# Reading a Nanobody Interface on a Glucosamine/Galactosamine-6-Phosphate Isomerase Domain

The target is a bacterial glucosamine/galactosamine-6-phosphate isomerase domain-containing protein, and the binder is a nanobody. Residues are numbered sequentially along each chain.

Target sequence: MRHLKYNQLSVEIAASDRELGEAAAADLANVISEELAKKDEIAIIMALGAAQDAFYTAIKARSDIEWSRITVLHVDTYMGVAESREESGASRMRKHLLDEVKPKAFFPMRGDHEPVEEELARYTKLYNELDPVLCVVGIGNSGHLAFNDPPADFDTRDIIRVVFLDETTRKQIDSRGYFKSYEEVPRYGLSLTMHALLKPKRVLALVHDENKAGVIKQILEGPVTFMCPASLLQQSPNAVLYLNEPAASQLSPR

Starting binder sequence: QVQLVESGGGSVQAGGSLRLSCAASGYTYKHVVIAWFRQAPGKGDERVAVILTGLGGINYADSVKGRFTISQDNAKNTVYLQMNSLKPEDTALYYCASDPFNLYNIKFSNWGQGTQVTVSS

Computed backbone of the complex, before any changes:
């Protein structure tokens, strides 16, 4: 594991996906242990993505995480898709993690709720009352977190918003095979904002895959800019970016 | 009847700024999709920005990301396009279009007449 720092951001570069997953799982377990020493129960924000498969395997293998004291929040959802649908991130997170570890509660966003304003208000209140201590996210092909596509709003204090899904994001969703065709990928979603994702005491960002190497170079070595949303992590001493070597392959020598 | 009226066009030097307004009236919907389009000489229409009023849902064409900002003033039923760092390539007739909010389709059923923007090198 190579340890680097870019501005305020800690970066951990693993030799394998397994090492990445185990290191991020140990980091998560540490934060949970520290917070549960102070509080009866906590909330965390979780995301789903290919970079997180090894992470999910590692956290399921641990016996030191008291899931019965943990409430889980999600980062985004598709509008028009019920959380019970196979295509939803909520269903996939249950299948890959939550059905096994059995947290105290899981509160997905209700993407099919009408009117959408009620869901925005409900989730805002839920987030603020739970005050999550930890956020686990991936980084998308445009440098986005959740559905905060460039140009990202670094200034909002909103917790959750309706988002338009651009062509790059919809193509990435389509490439995952969750929908039958590009035309069936939803045009809108609900997303936690950059503010809501980065507010928790600890942020773990996980990225693997060489096709992310270019955007990782921009995130770490470029300017902090709303045109590359995850570049904001450079200003986040509470964040760690976990990479494998292929994702780090375009970084300048240190 | 739905009416869309654009204003704020004009001539500006490269690197300058303009702010376009789209005044919308006649809507009975709580939320509408409003977009700015442009048509440059000899080119087809390009949707440069879109907003779902009252809810956000903002998006931009790659050609204008980081330079143009769409915003709204619900009290006046007006949507704005702030255009910064203008380039000669931004010279076009700019017009707004609208449709009721629909999860599955964005069809623009109402169109404004447009306002000309000319950017000199």
């Amino acid at each position: 594991m190579r340890h680097l720092k870019y501005n305020q951001l800690s970066v951990e570069i693993a030799a394998s996906d397994r090492e990445l997953g185990e290191a991020a799982a140990a980091d998560l377990a540490n934060v949970i242990s520290e917070e549960l020493a102070k509080k009866d129960e906590i909330a965390i924000i979780m995301a789903l993505g290919a970079a997180q498969d090894a992470f999910y395997t590692a956290i399921k293998a641990r016996s030191d995480i008291e899931w019965s004291r943990i409430t889980v929040l999600h980062v985004d959802t598709y509008m028009g898709v019920a959380e019970s649908r196979e295509e939803s991130g909520a269903s996939r997170m249950r299948k890959h993690l939550l059905d096994e570890v059995k947290p105290k509660a899981f509160f997905p966003m209700r993407g099919d709720h009408e009117p959408v304003e009620e869901e925005l208000a409900r989730y805002t209140k839920l987030y603020n009352e739970l005050d999550p201590v930890l956020c686990v996210v991936g980084i998308g092909n445009s440098g986005h977190l959740a559905f905060n596509d460039p140009p990202a709003d670094f200034d909002t204090r909103d917790i959750i918003r309706v988002v338009f899904l651009d062509e790059t994001t919809r193509k990435q969703i389509d490439s995952r095979g969750y929908f039958k065709s590009y035309e069936e990928v939803p045009r809108y979603g609900l997303s936690l904002t950059m503010h809501a994702l980065l507010k928790p005491k600890r942020v773990l960002a996980l990225v693997h895959d060489e096709n992310k190497a270019g955007v990782i170079k921009q995130i770490l070595e470029g300017p902090v800019t709303f045109m590359c949303p995850a570049s904001l992590l450079q200003q986040s001493p509470n964040a760690v970016l976990y990479l494998n070597e292929p994702a780090a392959s375009q970084l300048s020598p240190r | 009847q739905v009416q869309l009226v654009e204003s704020g066009g004009g001539s500006v030097q490269a690197g300058g700024s303009l702010r376009l307004s789209c005044a919308a009236s006649g809507y009975t919907y709580k939320h509408v999709v409003i977009a700015w389009f442009r048509q440059a000489p000899g080119k087809g229409d390009e949707r440069v920005a879109v907003i779902l009023t009252g809810l956000g849902g903002i998006n931009y064409a790659d050609s204008v990301k980081g330079r143009f900002t769409i915003s709204q003033d619900n009290a006046k039923n007006t949507v704005y396009l702030q255009m910064n760092s203008l380039k000669p390539e931004d010279t076009a007739l700019y017009y707004c279009a609208s449709d009721p909010f629909n999860l599955y389709n964005i069809k623009f059923s109402n169109w404004g007449q447009g306002t000309q923007v000319t950017v000199s090198s």

Structures and binding effects alike are computed here, not measured.

## The CDR3 loop at M79

The first step is L103N, in CDR3. As a result of this mutation, predicted affinity toward the target is lost, and the parent sequence is kept. In the parent, binder L103 packs against target M79. N103 gives up that contact and only grazes target Y188. Elsewhere the model gains contacts: binder L52 reaches target V162 and F164, and binder F101 reaches target V116. These do not rescue the prediction. A likely reason is that asparagine, being polar, is a poor substitute for leucine beside the greasy side chain of M79.

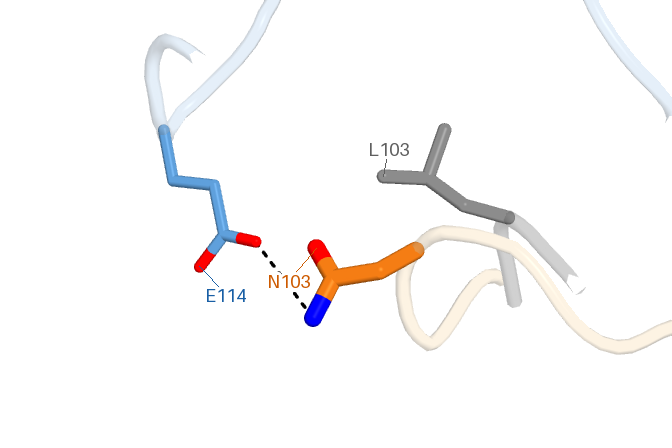
L103N in close-up, with the old side chain in gray, the new one in orange and target residue E114 in blue. Here and below, any dashes link polar atoms that lie close in one sampled model; the text follows the consensus of the predictions, so the two can differ.

## The CDR2 edge at F164

The next step is N59T, at a CDR2 position whose asparagine lies against target F164. Introduce N59T and what you get is a predicted decline in binding, so the parent sequence again stands. T59 still packs against F164, and no other contact is seen to change. The contacts therefore do not explain the decline. Threonine is smaller than asparagine and branched close to the backbone, but nothing in the model shows that either feature is responsible.

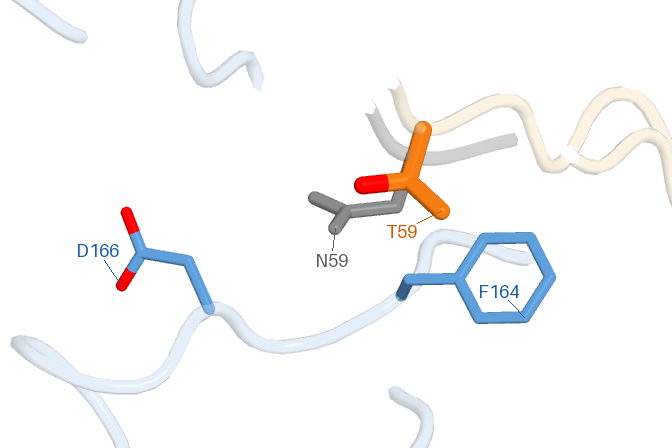
N59T in close-up, with target residues F164 and D166.

The same position is then given a proline, N59P. Given this mutation, the model would expect binding that is greatly diminished, and the parent sequence does not change. The asparagine contact with target F164 is the reference, but the proline variant yields no pose reliable enough to read, so its own contacts cannot be described. Proline restricts the backbone and cannot offer a backbone NH for hydrogen bonding. That may disturb this stretch of CDR2, though the model does not show it directly.

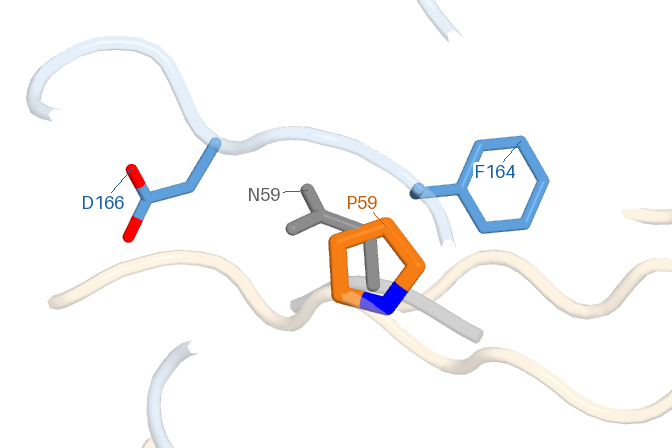
N59P in close-up, with target residues F164 and D166.

## CDR1 facing E117

Attention moves to CDR1, where binder H31 both packs against target E117 and hydrogen-bonds to it. The step is H31Y. As a result of it, predicted affinity toward the target is gained, and Y31 is carried forward in the parent sequence. The tyrosine keeps the packing against E117 but loses the hydrogen bond. Binder L52 now packs on target V162 and F164, and binder F101 on target V116, while binder L55 lets go of E117. Those same three gains accompanied L103N without helping it, so they are weak evidence alone. The larger aromatic side chain of tyrosine may make the packing at E117 worth more than the lost hydrogen bond.

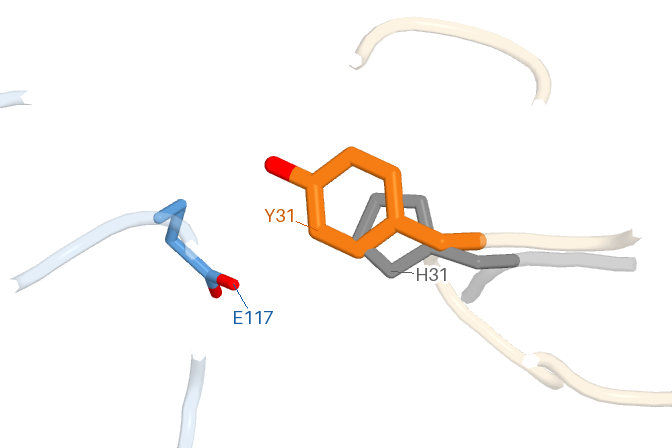
H31Y in close-up, with target residue E117.

## The CDR2 loop at V116 and V162

With Y31 in place, the next step is L55F in CDR2. Introduce L55F and what you get is a large predicted decline in binding; the parent sequence is unchanged. Its L55 packs against target V116 and V162, a small greasy patch that suits leucine. The phenylalanine variant gives no dependable pose, so what F55 would touch is unknown. Since both residues are hydrophobic, polarity is not the issue; the greater bulk of phenylalanine is a plausible one.

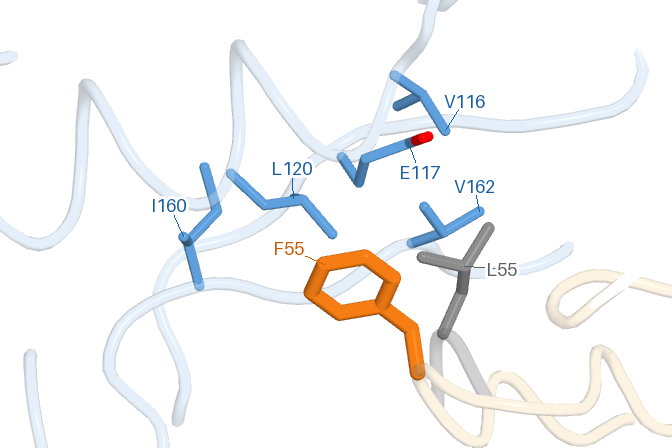
L55F in close-up, the variant laid onto the earlier design's pose, with target residues V116, E117, L120, I160 and V162.

## CDR3 between M79 and R187

Position 103 returns with L103G. Given this mutation, the model would expect binding that is diminished, and leucine stays in the parent sequence. There L103 packs against target M79, D112 and E114. G103 only brushes M79 and Y188. Binder Y104 picks up a hydrogen bond to target E114, but binder L55 loses its packing on V116 and binder I106 its packing on R187. Glycine has no side chain to fill the space leucine occupied, which probably accounts for much of the loss. Together with L103N, this suggests that the position needs a side chain, and a greasy one.

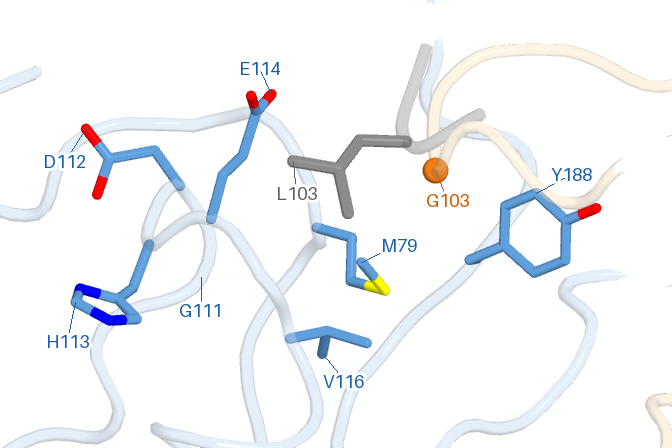
L103G in close-up, with target residues M79, G111, D112, H113, E114, V116 and Y188.

Further along CDR3, binder I106 packs on target F164, R187 and Y188. The step here is I106E. As a result of this mutation, predicted affinity toward the target is lost, and I106 is retained. E106 still packs on R187 but leaves F164 and Y188. Several contacts appear elsewhere: Y31 hydrogen-bonds to target E117, L52 packs on Y188, and the backbone of L103 hydrogen-bonds to the backbone of R187. Others vanish, namely L52 on F164, F101 on V116 and L103 on E114. Glutamate might seem a natural partner for the positive R187, yet no salt bridge is modelled. The likely cost is a charged group where an aliphatic one had met two aromatic rings.

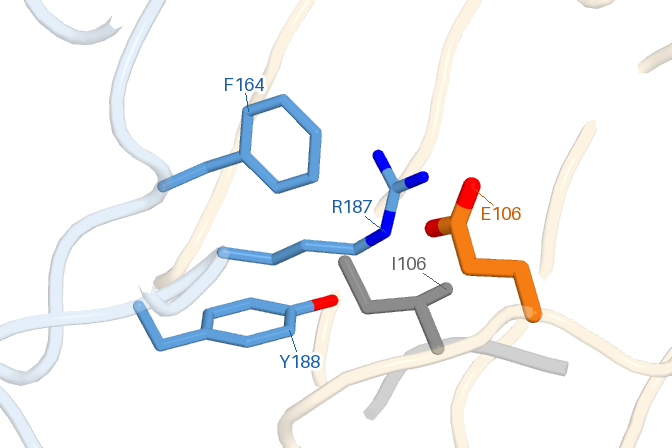
I106E in close-up, with target residues F164, R187 and Y188.

The loop is revisited with L103I, an exchange of one aliphatic side chain for another of equal size. Introduce L103I and what you get is a predicted improvement in binding, and I103 joins Y31 in the parent sequence. I103 packs on the same three target residues as before, M79, D112 and E114. The only listed difference is a loss: binder F101 no longer packs on M79. The contacts do not account for the gain. Isoleucine's branch sits closer to the backbone, which may suit the loop, but that is only a possibility.

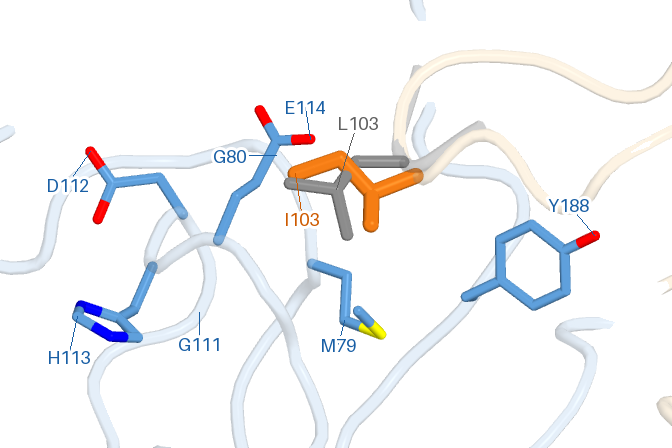
L103I in close-up, with target residues M79, G80, G111, D112, H113, E114 and Y188.

## The CDR2 core from V116 to F164

L55F is now tried again, on the updated parent sequence. Given this mutation, the model would expect binding that is far weaker, and L55 remains. This time the pose can be read. L55 packs on target V116, whereas F55 packs on V116, L120 and V162. More contacts, then, accompany a much poorer prediction, and the contacts alone do not explain it. Bulk remains a reasonable suspicion: a ring can touch more residues and still fit badly.

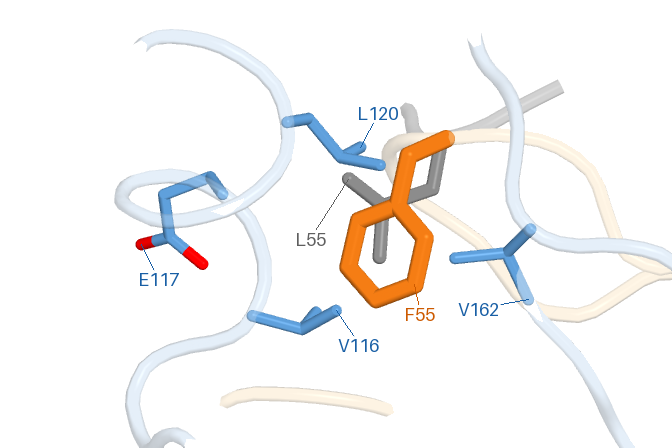
L55F in close-up on the updated parent, with target residues V116, E117, L120 and V162.

Two residues along sits G57, which scarcely touches target V162 and F164. The step is G57F. As a result of it, predicted affinity toward the target is lost by a wide margin, and the glycine stays. No trustworthy pose emerges for F57. Replacing a single hydrogen with a large aromatic ring probably asks for more room than this close part of the interface offers.

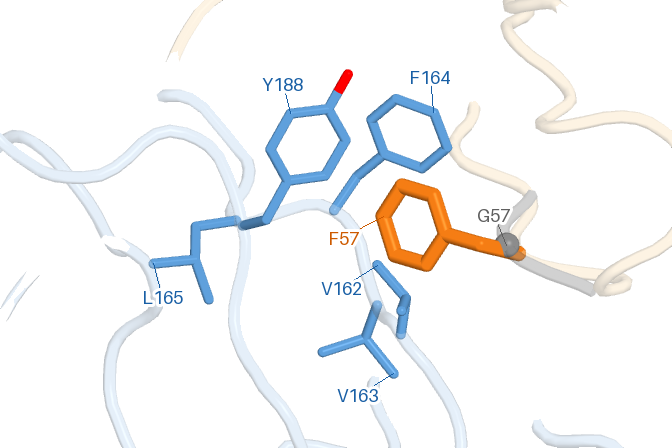
G57F in close-up, the variant laid onto the earlier design's pose, with target residues V162, V163, F164, L165 and Y188.

Binder L52, also in CDR2, packs on target V162 and F164. The step is L52R. Introduce L52R and what you get is a steep predicted decline in binding, leaving the parent sequence as it was. The arginine variant has no pose firm enough to interpret. Its long, charged side chain is poorly matched to a valine and a phenylalanine, so the loss of a hydrophobic group is the simplest inference.

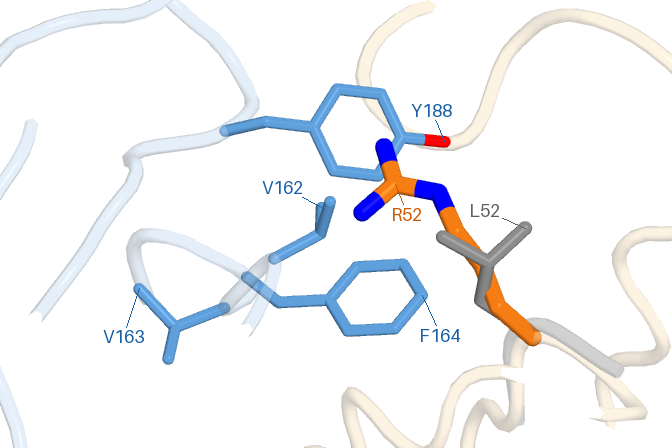
L52R in close-up, the variant laid onto the earlier design's pose, with target residues V162, V163, F164 and Y188.

L52Q asks the same question without the charge. Given this mutation, the model would expect binding that is again much diminished, and L52 is kept. Here too the pose is too uncertain to read. Because glutamine is neutral, charge cannot be the whole story at this position; polarity against V162 and F164 is enough to fit both results.

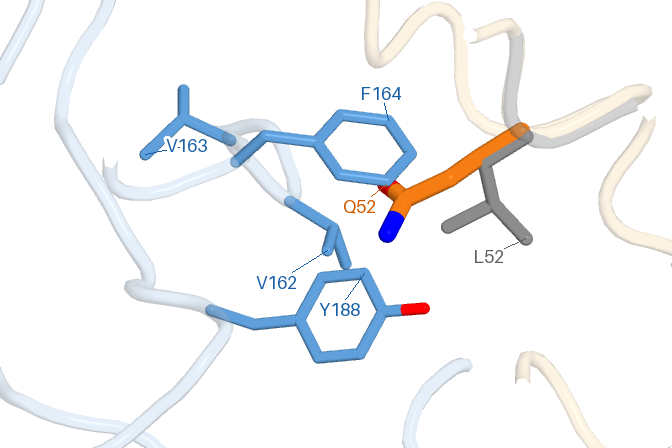
L52Q in close-up, the variant laid onto the earlier design's pose, with target residues V162, V163, F164 and Y188.

Back at position 57, the step is G57A, which adds only a methyl group. As a result of this mutation, predicted affinity toward the target is gained, and A57 enters the parent sequence beside Y31 and I103. Where G57 barely met V162 and F164, A57 packs on target V163 and F164. Binder K65 loses its packing on target P151. The small nonpolar methyl plausibly fills a little space without the bulk of phenylalanine.

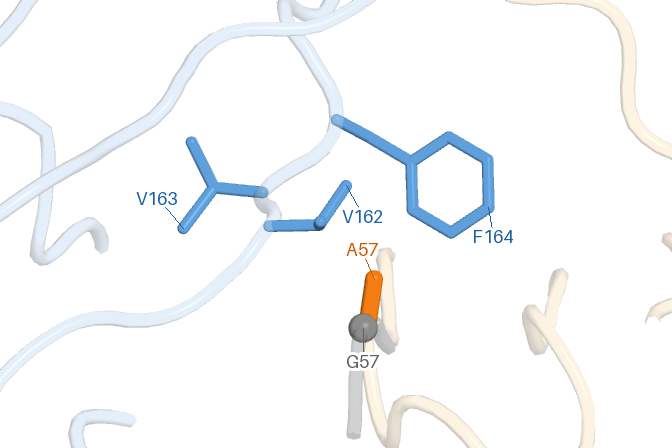
G57A in close-up, with target residues V162, V163 and F164.

N59G follows, at the position tested earlier with threonine and proline. Introduce N59G and what you get is essentially no predicted shift in binding, so the parent sequence keeps its asparagine. G59 hardly touches target F164, while binder K65 gains a salt bridge with target D166. The new charge pairing may offset the lost packing. Asparagine's contact with F164 seems to be dispensable in this setting.

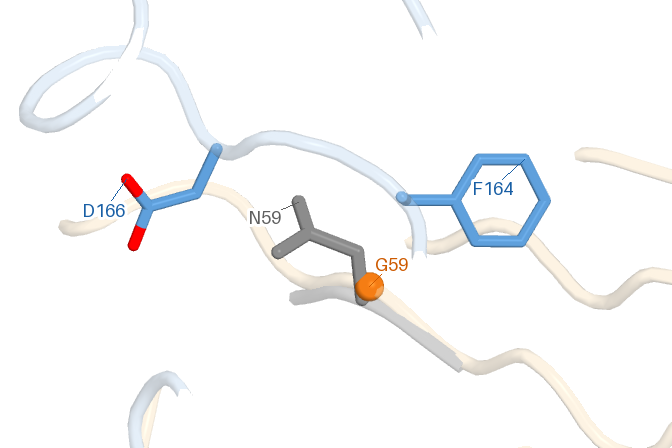
N59G in close-up, with target residues F164 and D166.

## CDR1 behind F164

Binder V33, in CDR1, packs on target F164. The step is V33G. Given this mutation, the model would expect binding that is diminished, and V33 stays. G33 has no lasting contact with the target. Binder L55 regains packing on V116, but L52 loses V162. Removing valine's nonpolar side chain from beside an aromatic ring is the probable cost.

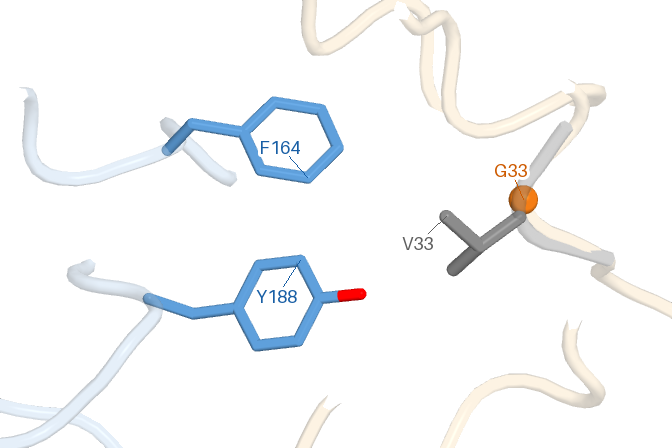
V33G in close-up, with target residues F164 and Y188.

## CDR3 at V116 and Y188

In CDR3, binder F101 packs on target V116 and Y188. The step is F101L. As a result of this mutation, predicted affinity toward the target is lost heavily, and F101 remains. L101 holds on to Y188 but drops V116. L52 gains Y188, and L55 gains V116 and V162; against this, V33 loses F164, L52 loses V162 and I103 loses D112. Leucine is greasy too, so the missing piece may be phenylalanine's broad aromatic ring.

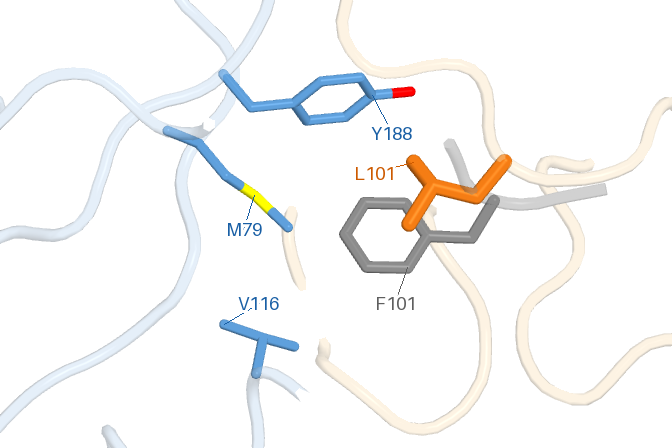
F101L in close-up, with target residues M79, V116 and Y188.

Its neighbor N102 only skims target Y188. The step is N102L. Introduce N102L and what you get is a large predicted decline in binding, and the parent sequence stands. L102 makes no steady contact, the whole pose shifts, and two contacts disappear: V33 on F164 and F101 on V116. The small direct contact of N102 cannot explain so large an effect. Asparagine may instead help the loop hold its place, although the model does not show how.

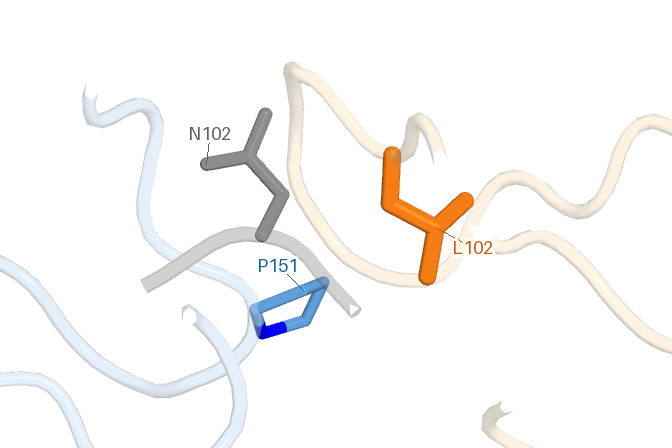
N102L in close-up, the old binder laid onto the new pose, with target residue P151.

## The assembled interface

The overall best design carries H31Y, L103I and G57A, and it is predicted to bind far better than the starting sequence. Its modelled interface is confident.

Final binder sequence: QVQLVESGGGSVQAGGSLRLSCAASGYTYKYVVIAWFRQAPGKGDERVAVILTGLGAINYADSVKGRFTISQDNAKNTVYLQMNSLKPEDTALYYCASDPFNIYNIKFSNWGQGTQVTVSS

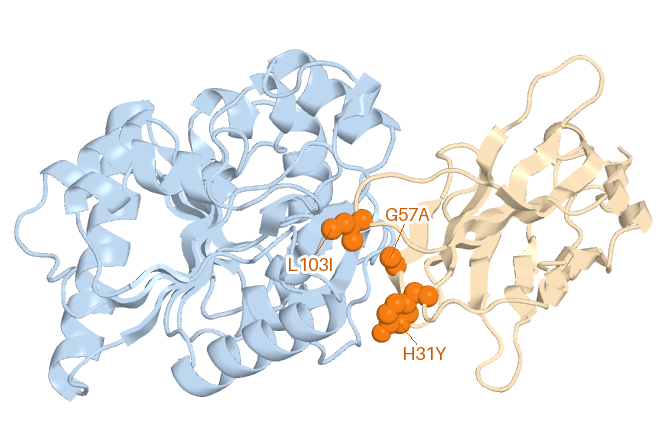
The whole final complex, target in pale blue and binder in pale orange, with the side chains that differ from the start shown as orange spheres.

## What this target wants from a binder

The predictions favor a hydrophobic center with a charged edge. Around target V162, F164 and Y188, they favor aliphatic side chains at binder positions 33, 52 and 106, and an aromatic ring at 101. Polar replacements at 52, glutamate at 106 and glycine at 33 all fare worse.

Position 103 favors an aliphatic side chain facing M79, D112 and E114, with isoleucine ahead of leucine; asparagine and glycine fall behind. Position 55 favors leucine by V116, and phenylalanine is best avoided even when it adds contacts. Position 57 favors a methyl-sized group against V163 and F164, not a large ring.

At the edge, tyrosine at 31 is favored over histidine against E117, next to K30, which forms a salt bridge with the same glutamate. Position 59 tolerates asparagine or glycine, while threonine and especially proline look unfavorable, though they were tested in an earlier parent. N102 is best left alone, for reasons the contacts do not reveal.